The target was a putative transcriptional regulator with this sequence: MNVGKSIKVALAQKGMSQVELSKRMGFTHTWVSALANKKKASTATIEALATQFDMKVSEFIGLGED

The starting design was an 85-residue minibinder: SSAKLRRLFKRIYDENGGDEEKAGRAAANAVDDLESRIKNGDEEAKELFSDLVDDVVVPSEFIGLNPDNPADKIKTGRIILRKLA

The two are predicted to dock like this:
């Protein structure tokens, strides 16, 4: 599981920037940048991210798998 | 989780005597300080912020908040205190 990779891949697939993701989540860009550098995250984090990308959790996690 | 991070936000909560708006503003200011320190290359701030992201990540309560709006920043601060203090 590599949540940071999943975020980067999902952003590319959706044509979305980190700044745009930050606006959707109610975060500053600093928060999104920190998430994009993480391997692990809480279940709550993963669920929220999958929701913003309109994906199932399993689909989102799969994007970052090696 | 970061004991240092939890100690920071517990002190903020304790110092403000249960005044949720004042405590929320102080917590929001603490987050802004971490972000400013990160921009200046502070590695301790990066570690603390990484722990913050791990512990406070994204309740539905954050969706729709504008991080540039002062009232919304206070709401964010109150959410952080509820999670960490």
């Amino acid at each position: 599981m590599n949540v940071g990779k999943s975020i980067k891949v999902a952003l590319a697939q959706k044509g979305m920037s980190q700044v745009e993701l930050s606006k959707r989540m109610g975060f500053t860009h600093t928060w999104v940048s920190a998430l994009a550098n993480k391997k692990k995250a809480s279940t709550a984090t993963i669920e929220a991210l999958a929701t913003q990308f309109d994906m199932k959790v399993s689909e989102f996690i799969g994007l970052g798998e090696d | 989780s970061s004991a240092k991070l939890r100690r920071l936000f517990k002190r903020i909560y304790d110092e403000n005597g249960g005044d949720e708006e004042k405590a929320g503003r102080a917590a929001a200011n603490a987050v802004d300080d971490l972000e400013s320190r990160i921009k200046n290359g502070d590695e301790e701030a990066k570690e603390l912020f990484s722990d913050l992201v791990d512990d406070v990540v994204v309740p539905s309560e954050f969706i729709g908040l504008n991080p540039d709006n002062p009232a919304d920043k206070i709401k964010t601060g109150r959410i952080i205190l509820r999670k960490l203090a």

The site centred on the target's aromatic Phe27, in a loop, and Trp31, in the following helix. The binder's third helix lay against Trp31 and formed polar bonds to target Lys38. A binder loop covered Phe27, and the binder's second helix met target Thr28 and Thr30.

All structures and binding outcomes here were computed, and none was checked by experiment. Each variant made one substitution in the incumbent, the best binder so far, and was carried forward only if it improved on it.

## Variant 1: D54E

Asp54, in the binder's third helix, rested against target Lys38 and formed a salt bridge with it. Lengthening it to glutamate left predicted binding about the same, so the starting design remained the incumbent. Glu54 kept both interactions, while in the binder loop Pro59 gained contacts and Val58 left target Phe27. The negative charge probably mattered more than its exact reach, since a flexible lysine can adjust to either acid.

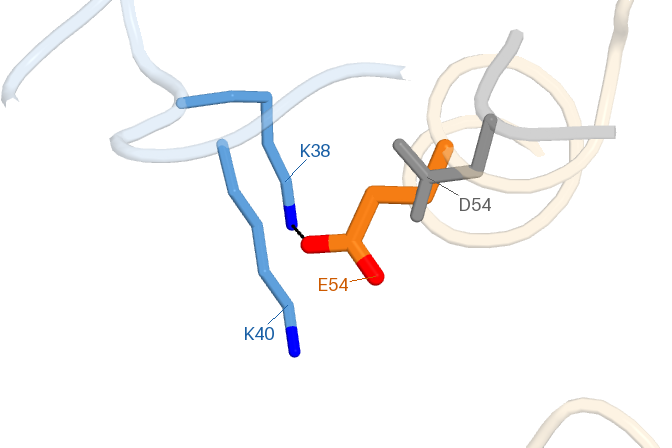
D54E is shown near target Lys38 and Lys40, with the old side chain in gray, the new one in orange and target residues in blue. In every panel, a dashed line is a polar contact in that particular model; some don't hold up in repeat predictions, and the text doesn't count them.

## Variant 2: F49N

Phe49, also in the binder's third helix, lay against target Thr30, Trp31 and Ala34. With asparagine there, the design was predicted to bind much more tightly and became the incumbent. Asn49 hydrogen-bonded to both the backbone and the side chain of Thr30. The pose also shifted, bringing binder Ile38 onto Thr30 and binder Val57 onto target Phe27 and Trp31. A compact amide apparently suited this polar spot, and removing the ring may have let the binder settle more favorably.

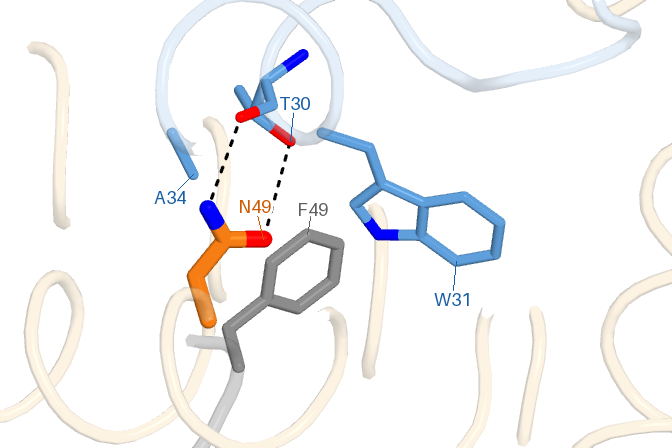
F49N is shown with target Thr30, Trp31 and Ala34.

## Variant 3: S50Q

Binder Ser50 hydrogen-bonded to target Lys38 through its backbone and its hydroxyl. The glutamine variant was predicted to bind more weakly and was set aside. Gln50 only grazed target Ala34 and Lys38, without the hydrogen bonds. Its polar group probably sat too far from the helix to replace the short serine.

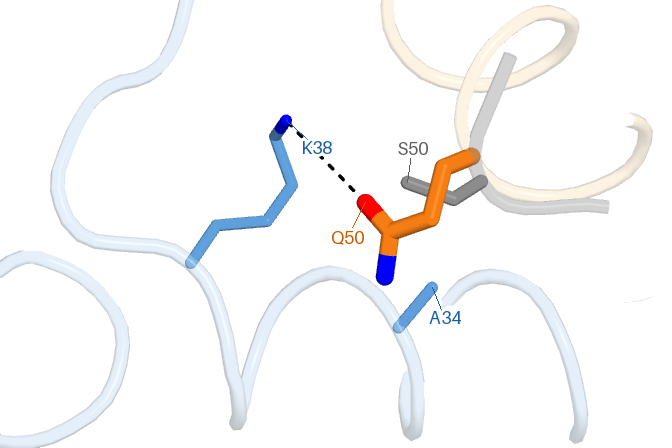
S50Q appears beside target Ala34 and Lys38.

## Variant 4: V57T

Val57, in the binder loop, touched target Phe27 and Trp31 and was exchanged for the similarly shaped threonine. This design was predicted to bind more weakly, so valine stayed. Thr57 still met both rings, but binder Pro59 left Phe27 and binder Asn49 fitted less closely against target Thr30. A hydroxyl held against aromatic surfaces, with no hydrogen bond to the target, may not have repaid the cost of shedding water.

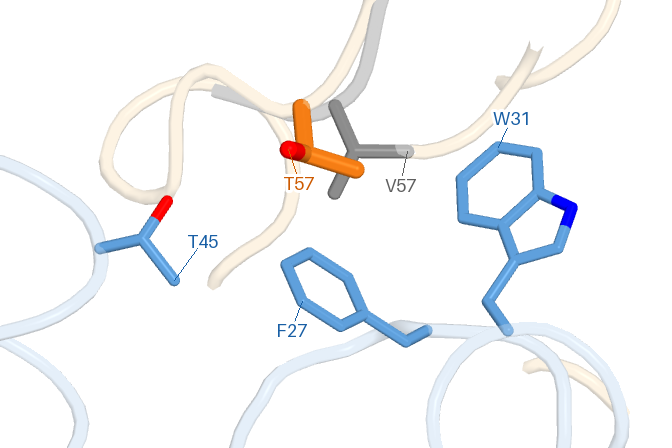
V57T is drawn with target Phe27, Trp31 and Thr45.

## Variant 5: N66D

Asn66, further along the binder loop, had no steady contact with the target. Changing it to aspartate gave a design predicted to bind more tightly, and the incumbent became F49N+N66D. Asp66 itself only brushed target Lys23, but binder Pro67 now reached target Ser22 and binder Asp68 hydrogen-bonded to target His29. Negative charge near the lysine plausibly drew this stretch inward, outweighing losses such as the backbone hydrogen bond from binder Ser50 to target Lys38.

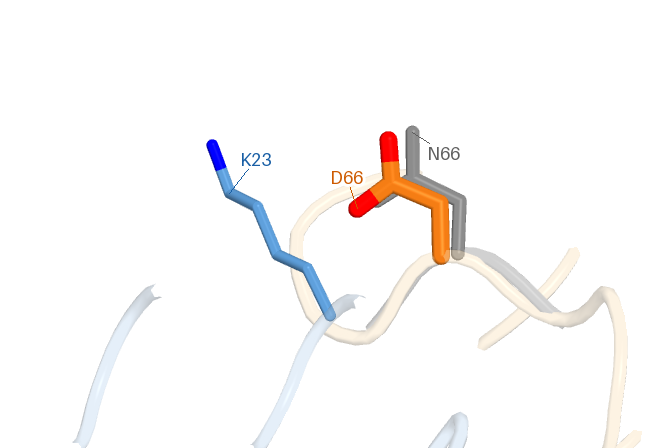
N66D is shown with target Lys23.

## Variant 6: D54Y

Tyrosine replaced binder Asp54, which still formed its salt bridge with target Lys38. The result was predicted to bind far more weakly and was dropped. Tyr54 leaned on the lysine without pairing with its charge, and the recently gained contacts with target Ser22 and His29 disappeared. Since glutamate had been tolerated, losing the negative charge was the likeliest cause.

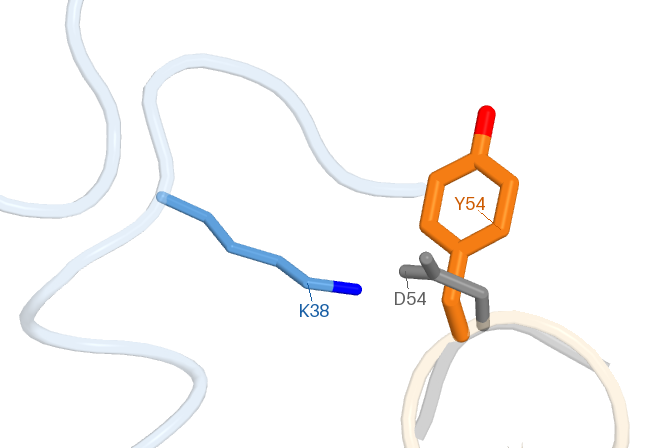
D54Y appears next to target Lys38.

## Variant 7: V57P

Binder Val57, lying against target Phe27 and Trp31, was next changed to proline. Predicted binding was much weaker, and the incumbent stood. Pro57 touched target Ser42 instead of either ring, and binder Asn49 lost its hydrogen bond to the side chain of target Thr30. Proline restricts the backbone and may have steered the loop away from the aromatic patch.

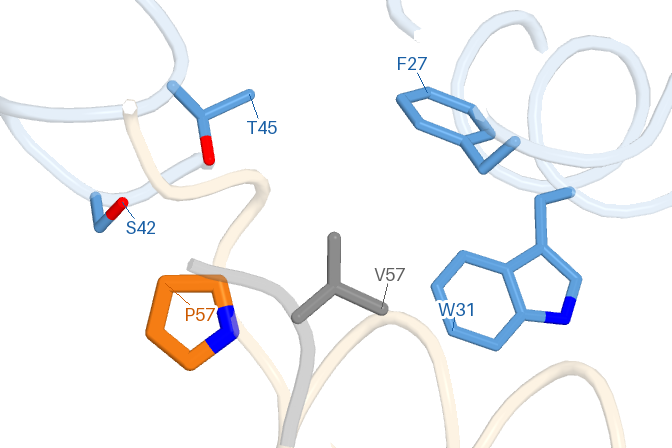
V57P is shown among target Phe27, Trp31, Ser42 and Thr45.

## Variant 8: L52G

Leu52, in the binder's third helix, made only glancing contact with target Trp31. With glycine in its place, the binder was predicted to bind far more weakly, so leucine was retained. The modelling found no reliable placement for this variant, leaving no contacts to interpret. Glycine favors helices poorly, and the leucine may also have supported the binder's own fold.

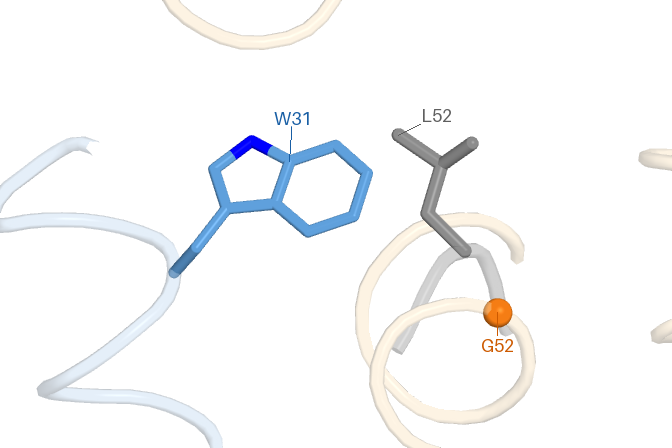
L52G is drawn beside target Trp31.

## Variant 9: E35Y

Glu35, in the binder's second helix, rested against target Thr30 before being changed to tyrosine. The variant was predicted to bind much more weakly and was discarded. Its position on the target was too uncertain for contacts to explain the loss. The bulky ring, the missing charge or both could have been responsible.

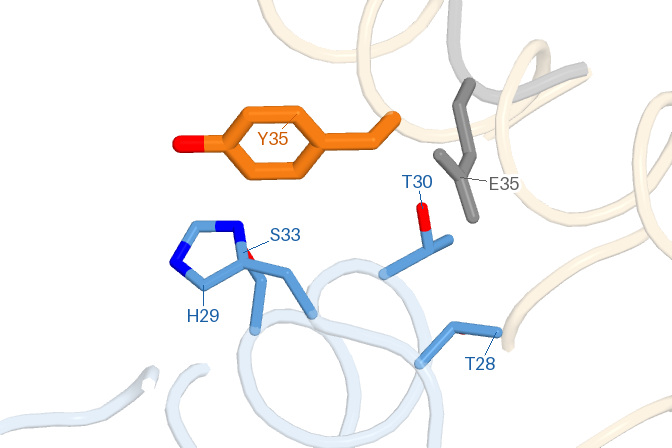
E35Y is shown with target Thr28, His29, Thr30 and Ser33.

## Variant 10: L65V

Leu65, in the binder loop, skimmed target Lys23 and Gly26. Shortening it to valine weakened predicted binding greatly, and the substitution was not kept. Val65 made the same faint contacts, which did not explain the result. Elsewhere, binder Asn49 lost much of its hold on target Thr30 and binder Ile63 left target Met25, suggesting that leucine helped position other interface residues.

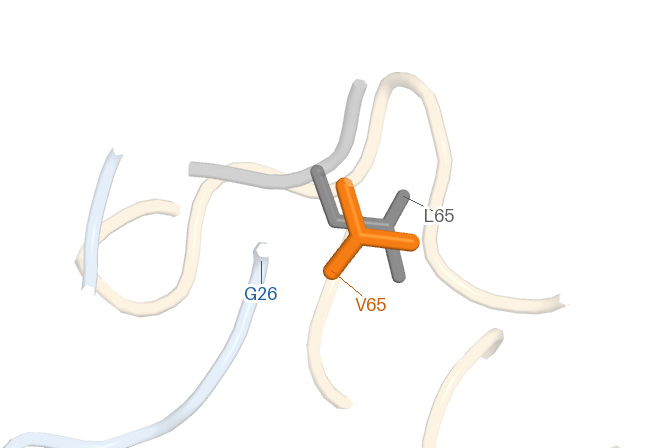
L65V appears with target Gly26.

## Variant 11: V57Y

Binder Val57, still against target Phe27 and Trp31, was this time changed to tyrosine. The design was predicted to bind more tightly, making F49N+V57Y+N66D the incumbent. Tyr57 kept both aromatic contacts, extended to target Met25 and Thr45, and hydrogen-bonded to the Met25 backbone. Among other adjustments, binder Ser50 regained its backbone bond to target Lys38, while binder Pro59 left Phe27. Unlike threonine, tyrosine seemingly offered both a broad nonpolar face and enough reach to find its hydroxyl a partner.

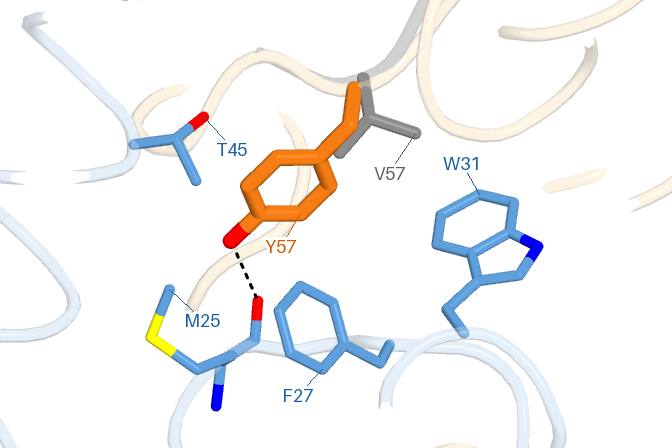
V57Y is shown with target Met25, Phe27, Trp31 and Thr45.

## Variant 12: P59M

Pro59, in the binder loop, sat against Ala44 and Ala48 of a target helix. Methionine there gave a variant predicted to bind far more weakly, and proline stayed. No trustworthy bound arrangement emerged, so any explanation was tentative. Proline may have stiffened the loop while fitting a shallow surface that poorly accommodated a long, flexible chain.

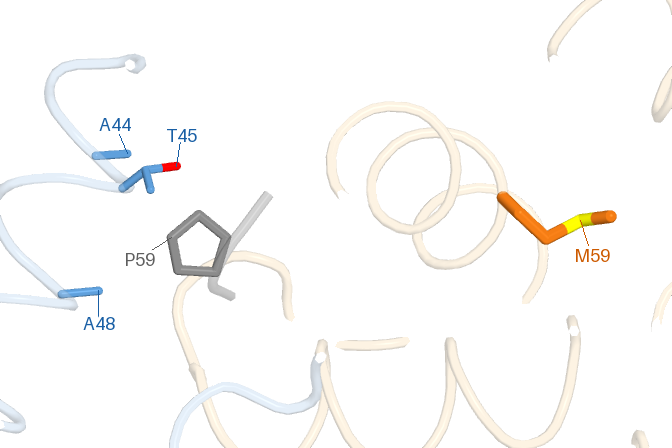
P59M, laid onto the earlier design's pose, is shown with target Ala44, Thr45 and Ala48.

## Variant 13: I63Q

Binder Ile63 made a nonpolar contact with target Met25. When it became glutamine, the design was predicted to bind more weakly and was passed over. Gln63 had no lasting contact with the target, probably because its amide was better satisfied in water than against methionine.

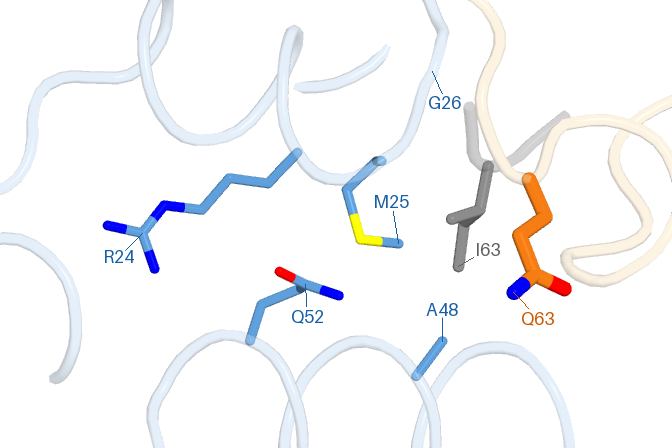
I63Q is drawn with target Arg24, Met25, Gly26, Ala48 and Gln52.

## Variant 14: Y57I

Isoleucine replaced binder Tyr57, which touched target Met25, Phe27, Trp31 and Thr45 and bonded to the Met25 backbone. Binding was predicted to be weaker, so tyrosine remained. Ile57 reached only Phe27 and Trp31, as valine had. This supported the inference that tyrosine's reach and hydrogen bond added something a smaller hydrophobic side chain could not.

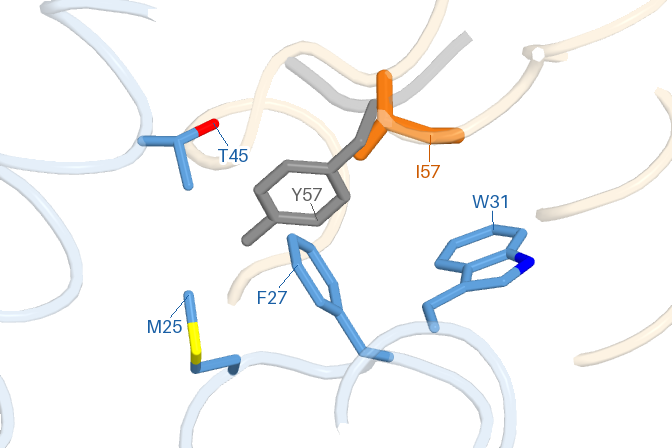
Y57I appears among target Met25, Phe27, Trp31 and Thr45.

## Variant 15: N49Y

Binder Asn49, by now hydrogen-bonded to target Trp31 as well as Thr30, was changed to tyrosine. This variant was predicted to bind far more weakly, and asparagine was kept. Tyr49 covered target Thr30, Trp31 and Ala34, as the original phenylalanine had. It made hydrogen bonds to target Thr28 and the Trp31 backbone, but those to Thr30 were gone, and binder Ile38 and Leu52 lost their contacts. Both aromatic residues fared poorly against asparagine, suggesting that bulk here disturbed the surrounding fit.

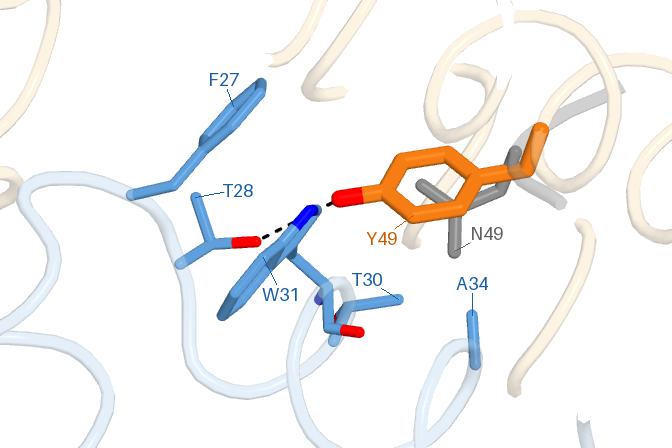
N49Y is shown with target Phe27, Thr28, Thr30, Trp31 and Ala34.

## Variant 16: E35N

Binder Glu35 touched target Thr30 and hydrogen-bonded to the backbone of target His29. With asparagine instead, the design was predicted to bind much more weakly, leaving the incumbent in place. Asn35 bonded to Thr30 rather than His29, and binder Pro67 and Asp68 also lost His29. Taken with E35Y, this suggested a need for glutamate's length, its charge or both.

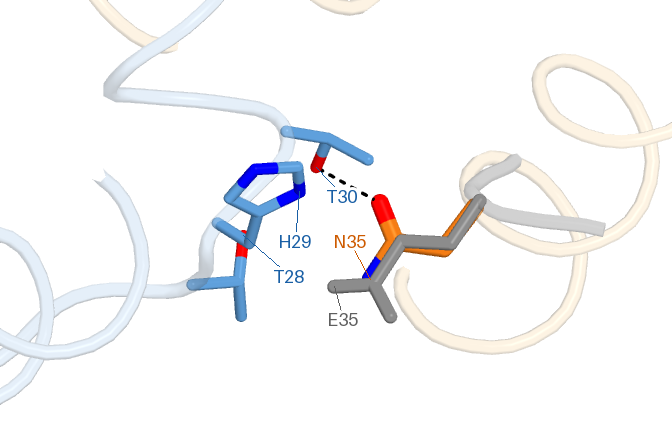
E35N is drawn beside target Thr28, His29 and Thr30.

## The final design

The best design, F49N+V57Y+N66D, had a confidently modelled interface and was predicted to bind far more tightly than the start. Its sequence was: SSAKLRRLFKRIYDENGGDEEKAGRAAANAVDDLESRIKNGDEEAKELNSDLVDDVYVPSEFIGLDPDNPADKIKTGRIILRKLA

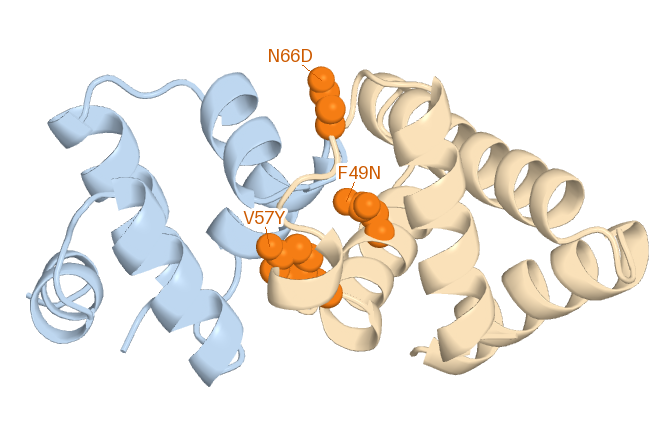
The whole final complex is shown with the target in pale blue, the binder in pale orange and the side chains that differ from the start as orange spheres.

The predictions favored a binder that covered the target's Met25, Phe27 and Trp31 with nonpolar side chains and satisfied the polar groups around them. On the binder, Tyr57 spanned that patch and bonded to its backbone, with Leu52, Val53, Val56 and Phe62 against Trp31 and Ile63 against Met25. Compact Pro59 suited the target's Ala44 and Ala48.

Around this centre, the preferred binder residues were a small amide at position 49 for target Thr30, glutamate at 35 for the target's His29 backbone, and serine at 50 with an acid at 54 for target Lys38. Aspartate was favored at 66, near target Lys23, which formed a salt bridge with binder Asp68 in the final model.

The predictions argued against aromatic bulk at binder positions 35, 49 and 54, asparagine at 35, glutamine at 50 or 63, threonine or proline at 57, and methionine at 59. They also favored keeping the binder's Leu52 and Leu65, where smaller side chains were costly even though the leucines had touched the target only lightly.